An arginine in a loop of lumazine protein, from Photobacterium phosphoreum, marks the target site, which also takes in polar strand residues and the C-terminal tryptophan. All structures and effects on binding described here are computed predictions, not laboratory measurements.

Target sequence: MFKGIVQGVGIIKKISKNDDTQRHGITFPKDILDSVEKDTVMLVNGCSVTVVRITGDVVYFDIDQAINTTTFRKLEVGNKVNLEVRPGFGSLLGKGALTGNIKGVATVDNITEEEDLLKVYIKIPKDLIENISSEDHIGINGVSNSIEEVSNDIICINYPKNLSITTNLGTLETGSEVNVETLNVSNEW

Starting minibinder, 73 residues: MVRVRAEVKLEDGRLVELEFDIPESYFNIKRNQAVLIVQTAKDLDGKEEYKILVDVYKLRDGKYSITVAAKPL

The predicted pose of the binder on its target:
């Protein structure tokens, strides 16, 4: 289980594509690089993946089952990705814990900035919107936050404005695709 | 049922040892996926009850990694 709190941002350095698999090489910031080794489980844009190799500051992942159900299919060299390493024993979890099971891909409808908030409006696929209510926690590219408002198939999330700098949320614009994780169990925690 | 014994660090810093059962059906997941379970458990002495959050993660090699968070009821 994951906190849904992004620890840092990586940059896609290399993508190698084979049939139903892709190998992504991601340049890691030093503090996260020091926390990972081969077989470390972590989130990349909220998707659970396993480290297969490390070369210098580049960490490699093999993406197979998630290619067609996540934003991995469309990532390019130079894209920024959110990183969270799976916590060890004794880690404390608040509301909004994530599994890394991406439920689907959604599209940013609009983004506005107010005072200390980054307001992100996301159009949610019909098959996912039925399980979403205001005040529920939702994972967007591995950033867990409560939903401020639901209107038809569009949700509004009010992020602390600093997340525009500390995560890839600051790169979002209208039409951006994002990974979504919905969790009903975390509301009971 | 699968019996789990776990040592868990509470928010106040205490370490408690818990033993609880989870249904086998929660292990029927794909590799690199998890299931979250909310239930209650008693400590080994049966003195206190806790709300627990259990994560059953299936590793790439097909083995399972189980992690547990707990808070007092």
């Amino acid at each position: 289980m994951f906190k849904g709190i992004v620890q840092g941002v990586g940059i896609i350095k290399k993508i190698s594509k084979n049939d139903d698999t892709q190998r992504h090489g991601i340049t890691f910031p030093k503090d996260i690089l020091d926390s990972v080794e081969k077989d470390t489980v972590m989130l990349v844009n909220g998707c659970s993946v396993t480290v297969v190799r490390i070369t210098g500051d580049v960490v490699y992942f093999d993406i197979d089952q998630a290619i067609n159900t996540t934003t991995f299919r469309k990532l390019e060299v130079g894209n920024k990705v959110n990183l969270e390493v799976r916590p060890g024993f004794g880690s404390l979890l608040g509301k909004g814990a994530l599994t890394g099971n991406i439920k689907g891909v959604a599209t940013v409808d609009n983004i506005t900035e107010e005072e200390d908030l980054l307001k992100v409006y996301i159009k949610i696929p019909k098959d996912l919107i039925e399980n979403i209510s205001s005040e529920d926690h939702i994972g967007i590219n591995g950033v867990s936050n409560s939903i401020e408002e639901v209107s038809n198939d569009i949700i509004c999330i009010n992020y602390p404005k600093n997340l525009s700098i500390t995560t890839n949320l600051g790169t979002l614009e209208t039409g951006s695709e994002v990974n979504v994780e919905t969790l009903n169990v975390s509301n009971e925690w | 049922m699968v019996r789990v014994r776990a040592e868990v660090k509470l928010e106040d810093g205490r370490l408690v040892e818990l033993e609880f059962d989870i249904p086998e059906s929660y292990f029927n997941i794909k590799r690199n996926q998890a299931v979250l379970i909310v239930q209650t458990a008693k400590d080994l002495d049966g003195k206190e009850e806790y709300k627990i959050l259990v994560d059953v993660y299936k590793l790439r090699d097909g083995k399972y990694s189980i992690t547990v968070a707990a808070k007092p009821l």

Each trial mutates the template, the best binder so far, and is compared with it. Residues belong to the binder unless labelled as the target's.

## Trial 1

Serine goes in place of Val8, lysine in place of Tyr26 and histidine in place of Tyr57. Only Tyr57, on strand 4, has steady contacts, against target Val41, Ser48 and Arg86. The design ranks far better and becomes the template. His57 hydrogen-bonds to target Ser48, and Arg31 gains a salt bridge to target Asp64. The smaller polar ring may fit better, although its contribution is not isolated.

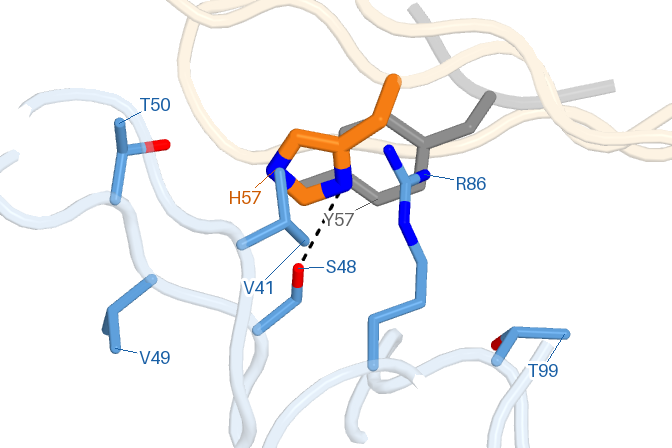
Histidine in place of Tyr57 near target Val41, Ser48 and Arg86, with the old side chain gray, the new orange and target residues blue. The close-ups each come from a single predicted structure, whose polar contacts are dashed; the description keeps to bonds found in a majority of the models.

## Trial 2

Histidine stands in place of Asn32, a strand 3 residue hydrogen-bonded to target Ser48, Thr50 and Asp62. Predicted affinity falls sharply, and no reliable binding mode emerges. A ring probably cannot reproduce the compact amide's bonding geometry.

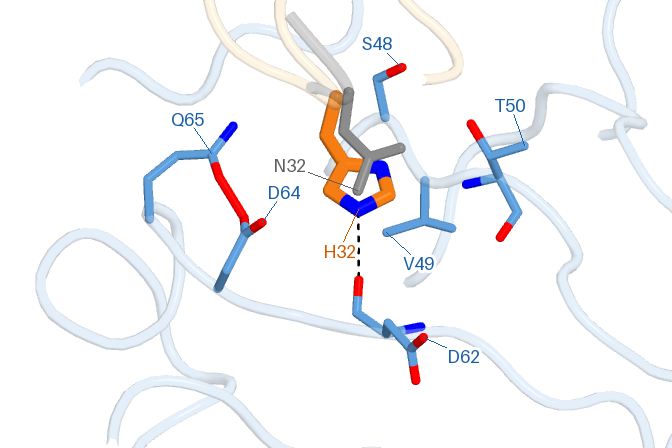
Histidine in place of Asn32 near target Ser48, Thr50 and Asp62.

## Trial 3

Strand 5 takes leucine in place of Thr67, which grazes target Met1 and Arg86. A slight predicted gain follows, and the mutation is kept. Leu67 rests against target Arg86, plausibly covering its aliphatic stem, while Asp55 adds a backbone hydrogen bond to that arginine.

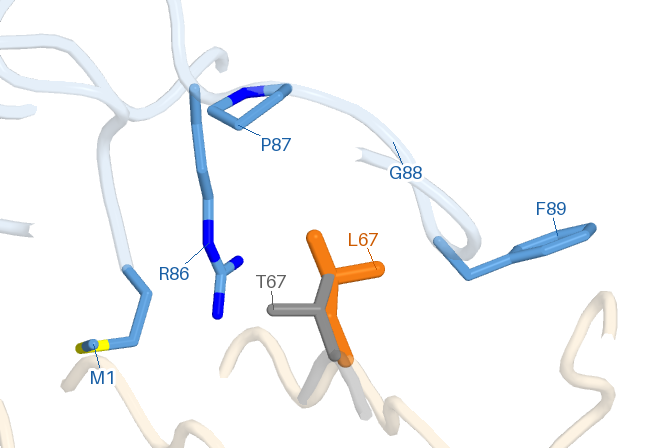
Leucine in place of Thr67 near target Met1 and Arg86.

## Trial 4

This trial puts glutamate in place of Lys9, arginine in place of Gln33 and serine in place of Ala34. Lys9 brushes target Phe89 and Gly90; Gln33 grazes target Asn101, with which Ala34 makes a backbone hydrogen bond. The design ranks far worse. Glu9 bonds to target Gly90 through the backbone, but Arg31 and Asn32 lose their bonds to target Asp62, possibly a poor exchange.

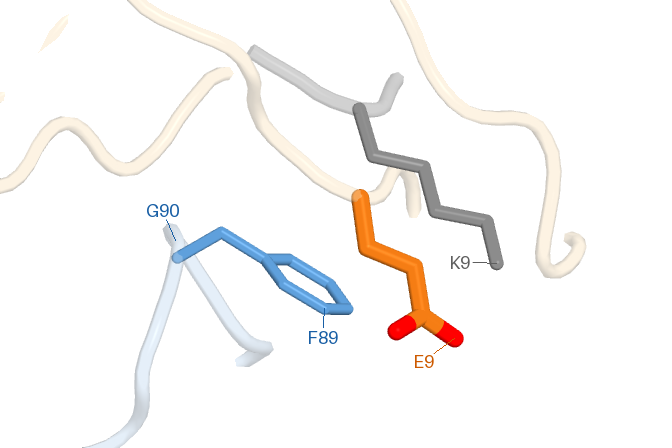
Glutamate in place of Lys9 near target Phe89 and Gly90.

## Trial 5

Arginine in place of Gln33 and serine in place of Ala34, both beside target Asn101, now come as a pair. They are predicted to be neutral and are not kept. Arg33 lies against target Asn101. The same bonds to target Asp62 disappear, so their loss alone cannot explain trial 4.

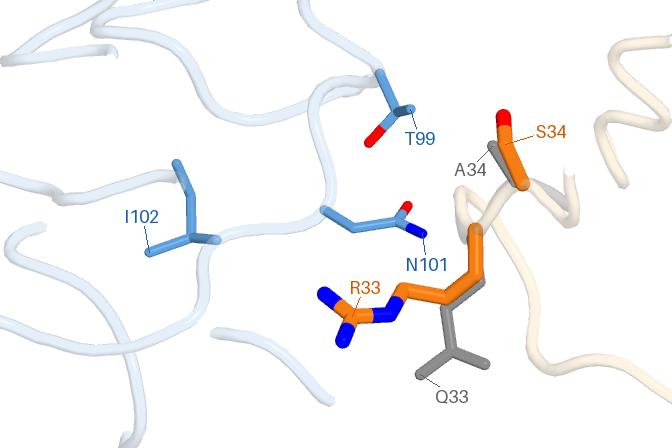
Arginine in place of Gln33 and serine in place of Ala34 near target Asn101.

## Trial 6

Glutamate in place of Lys9, near target Gly90, accompanies serine in place of Ala34, bonded to target Asn101. Predicted affinity holds about level, and the template stays. Ser34 adds contact with target Thr99, perhaps helping to offset the lost Arg31 salt bridges.

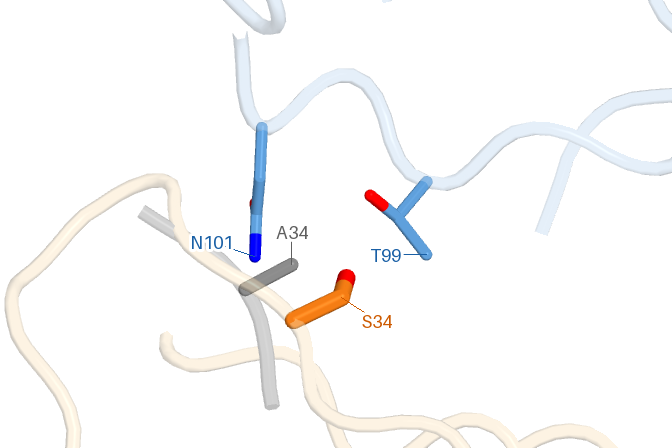
Serine in place of Ala34 near target Thr99 and Asn101.

## Trial 7

Histidine goes in place of Arg31, tryptophan in place of Leu53 and glutamate in place of His57. The old residues respectively pair with target Asp62 and Asp64, contact target Met1 and Trp189, and bond to target Ser48. The predicted loss is large, leaving the binder's placement uncertain. Lost charge pairing or crowding could be responsible.

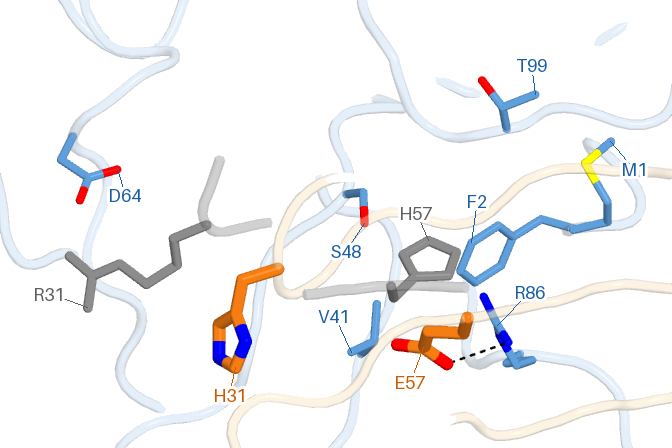
Glutamate in place of His57 and histidine in place of Arg31 near target Ser48 and Asp64.

## Trial 8

Arginine in place of Gln33, which skims target Asn101, is tested alone. It is predicted to be strongly deleterious and yields no dependable complex. The contacts do not explain why it is tolerated alongside Ser34 in trial 5.

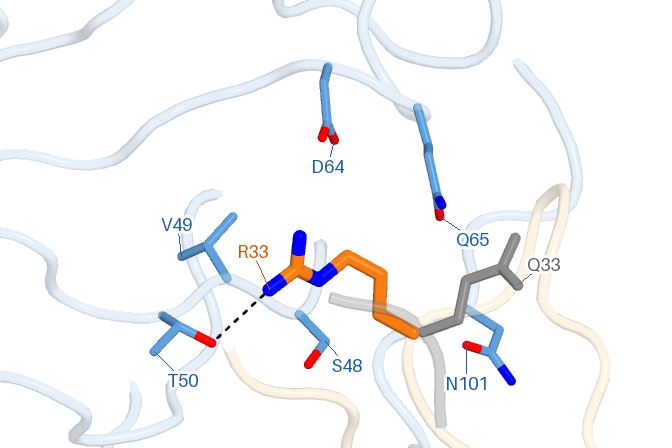
Arginine in place of Gln33 near target Gln65 and Asn101.

## Trial 9

Strand 4 receives tyrosine in place of Lys51, methionine in place of Asp55 and threonine in place of Leu59. Lys51 engages target Glu188 and Trp189, Asp55 target Met1 and Arg86, and Leu59 target Asp39 and Thr50. The design ranks far worse and cannot be placed reliably. Removing the salt bridge to target Arg86 is one plausible cause.

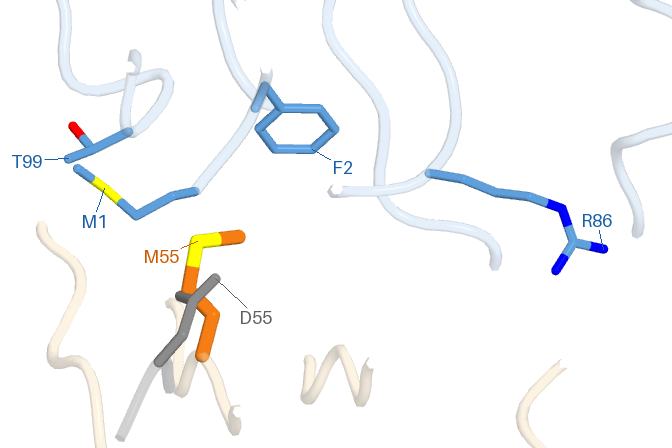
Methionine in place of Asp55 near target Met1 and Arg86.

## Trial 10

Glutamate in place of Lys9 joins arginine in place of Gln33, altering light contacts with target Gly90 and Asn101. Predicted affinity falls steeply. Glu9 meets target Gly90, while Asn32 shifts from target Ser48 and Val49 toward target Asp64 and Ala66, suggesting a displaced strand 3.

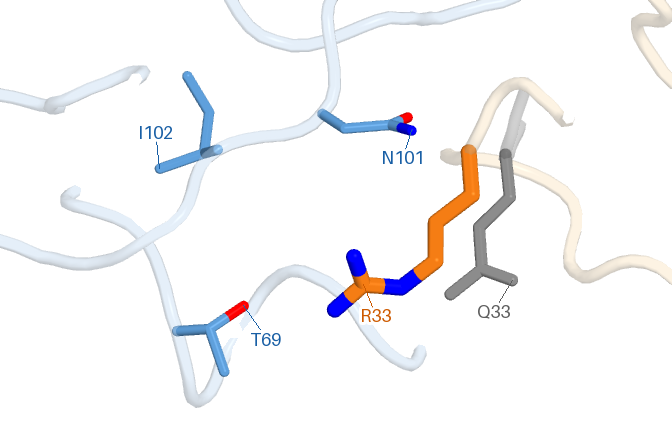
Arginine in place of Gln33 near target Thr69, Asn101 and Ile102.

## Trial 11

Glutamate goes in place of Leu59, which lies against target Asp39 and Thr50. The result is a large predicted loss, with no trustworthy binding mode. The new carboxylate probably repels target Asp39 while sacrificing nonpolar contact.

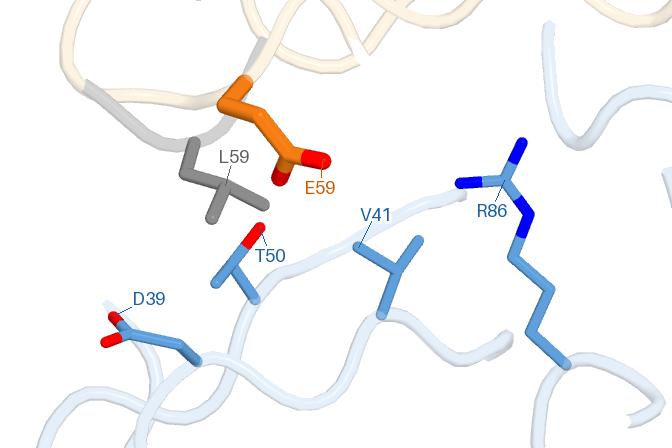
Glutamate in place of Leu59 near target Asp39 and Thr50.

## Trial 12

Lysine stands in place of Glu7, which contacts target Phe89, and arginine in place of Gln33, beside target Asn101. The design ranks worse. Both new side chains contact those same partners, but Asn32 loses backbone bonds with target Ser48 and Thr50, which may contribute.

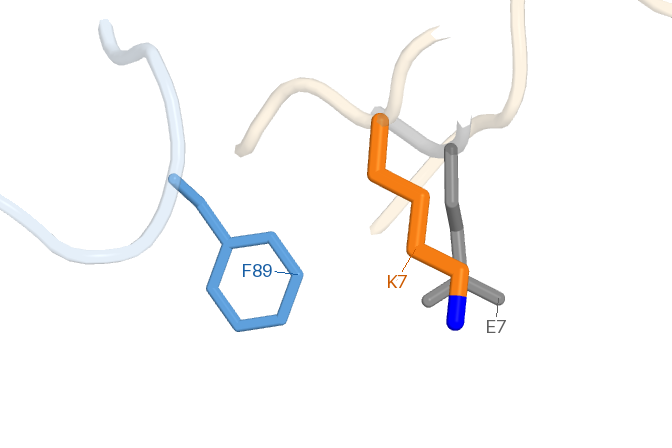
Lysine in place of Glu7 near target Phe89.

## Trial 13

The mutations are glutamate in place of Lys30, which touches target Gln65, and glutamine in place of Leu67, which touches target Arg86. Together they are predicted to be deleterious. Gln67 hydrogen-bonds to target Arg86 and Pro87, but Glu30 finds no steady partner, perhaps repelled by target Asp62 and Asp64.

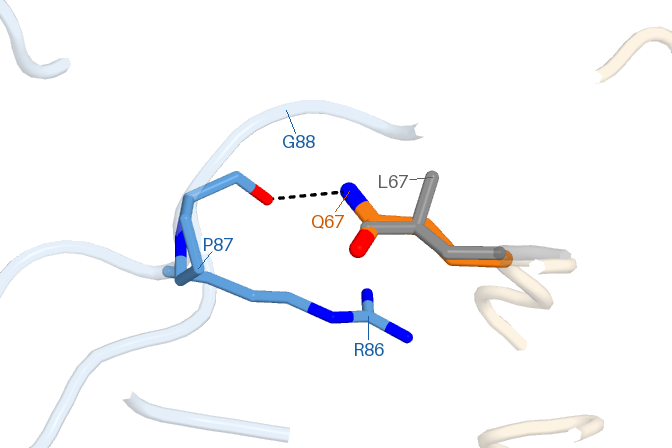
Glutamine in place of Leu67 near target Arg86 and Pro87.

## Trial 14

Arginine goes in place of Lys51, tryptophan in place of Asp55 and threonine in place of His57, residues bonded to target Glu188, Arg86 and Ser48 respectively. The design ranks far worse, with no credible complex. As in trial 9, losing Asp55 is a possible but unisolated cause.

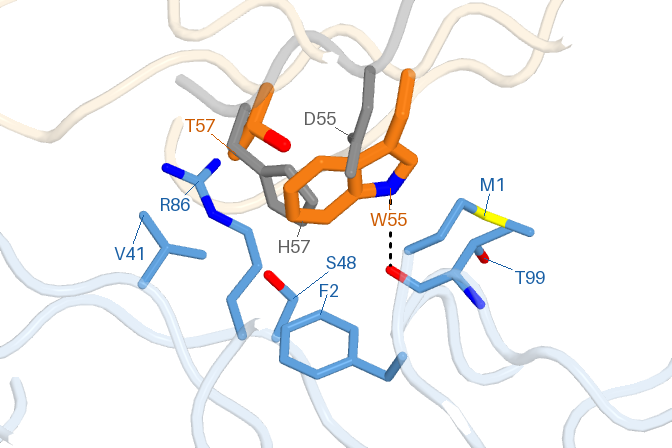
Tryptophan in place of Asp55 and threonine in place of His57 near target Ser48 and Arg86.

## Trial 15

This trial sets isoleucine in place of Ser8, histidine in place of Arg31 and asparagine in place of Lys63. Ser8 grazes target Phe89, Arg31 pairs with target Asp62 and Asp64, and Lys63 with target Asp39. Predicted affinity falls greatly and placement becomes uncertain, plausibly because both acidic patches lose a positive partner.

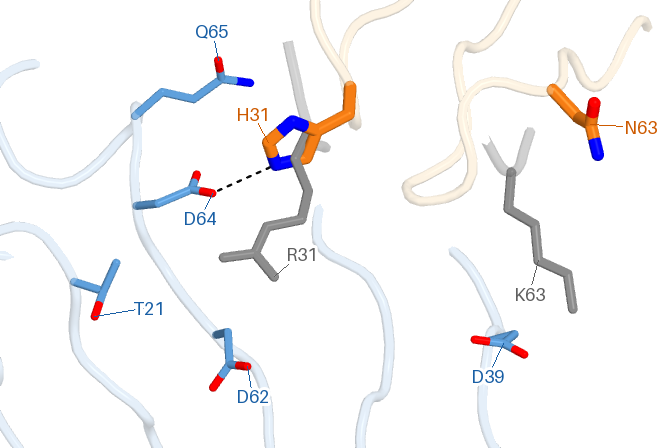
Histidine in place of Arg31 and asparagine in place of Lys63 near target Asp39, Asp62 and Asp64.

## Trial 16

Strand 1 takes leucine in place of Glu7, which rests on target Phe89. The design ranks worse. Leu7 keeps that contact, but Arg31 loses its bridge to target Asp62 and Leu36 leaves target Met1, suggesting an indirect cost.

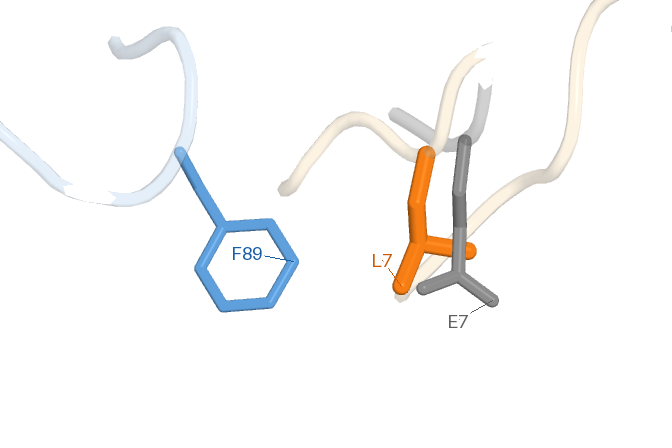
Leucine in place of Glu7 near target Phe89.

## Trial 17

Glutamate goes in place of Lys9, which brushes target Phe89 and Gly90, and leucine in place of Phe27, a loop residue without steady target contact. The pair is predicted to be slightly beneficial and is kept. Glu9 only skims target Ser91 and Leu27 has no steady partner, leaving the gain unexplained.

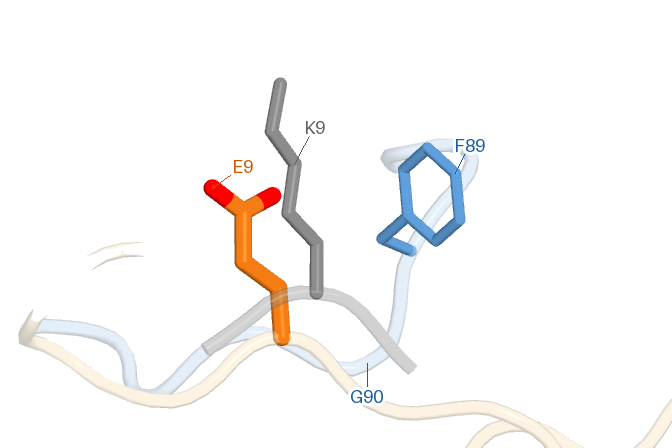
Glutamate in place of Lys9 near target Phe89 and Gly90.

## Trial 18

Arginine in place of Gln33 and serine in place of Ala34, beside target Asn101, return with aspartate in place of Ser65, which hydrogen-bonds to target Arg86. Predicted affinity falls. Asp65 forms a salt bridge with that arginine, but Lys30, Arg31 and Asn32 all lose contacts, which may outweigh it.

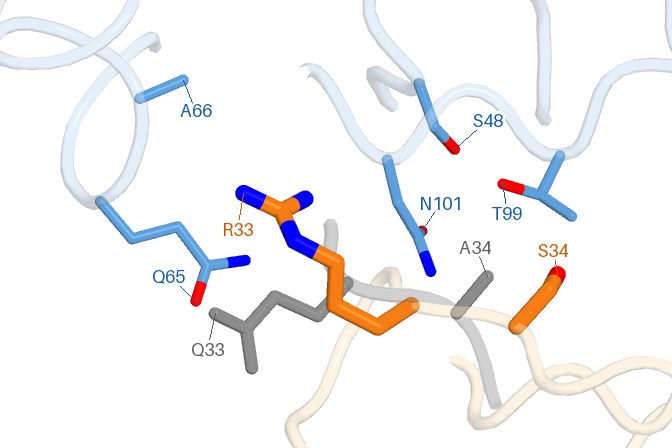
Arginine in place of Gln33 and serine in place of Ala34 near target Gln65, Thr99 and Asn101.

## Trial 19

Strand 5 receives tyrosine in place of Ile66, which scarcely reaches target Arg86. The mutation is predicted to be neutral and is not kept. Tyr66 remains equally marginal, suggesting that this position contributes little directly.

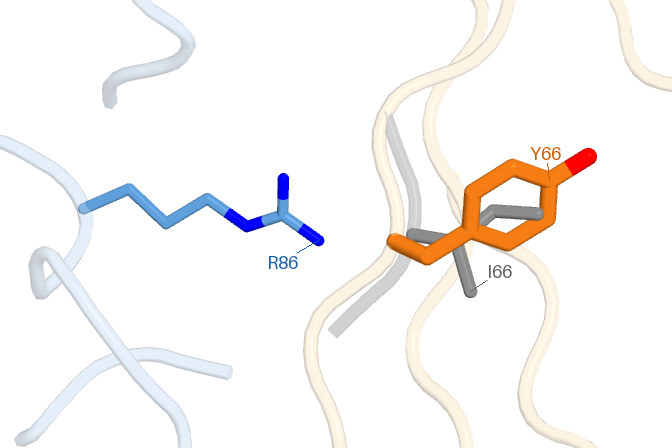
Tyrosine in place of Ile66 near target Arg86.

## The resulting design

The best design, from trial 17, ranks far better than the start, with moderate confidence in its predicted interface. It carries Ser8, Glu9, Lys26, Leu27, His57 and Leu67.

Final sequence: MVRVRAESELEDGRLVELEFDIPESKLNIKRNQAVLIVQTAKDLDGKEEYKILVDVHKLRDGKYSILVAAKPL

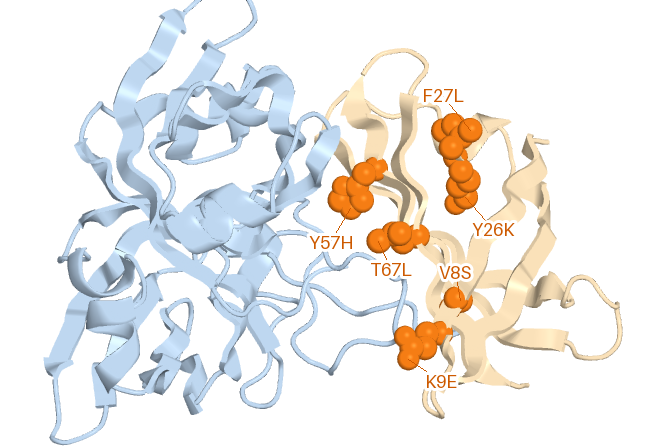
The final complex, with the target pale blue, the binder pale orange and side chains that differ from the start as orange spheres.

The predictions favor surrounding target Arg86 with aspartate at binder position 55, histidine at 57, serine at 65 and leucine at 67, although only the leucine is tested alone. Single mutations support a compact amide at 32 for hydrogen bonding around target Thr50, and a nonpolar side chain at 59. Positive residues at 31, 60 and 63 complement the target's aspartates, while Val38, Lys51, Leu53, Ala69 and Lys71 offer aliphatic surface to target Trp189.

The predictions disfavor histidine at 32, glutamate at 59, leucine at 7, arginine at 33 in most combinations, and replacing several strand 4 contacts at once. Overall, they favor preserving the central polar network over adding contacts at its edge.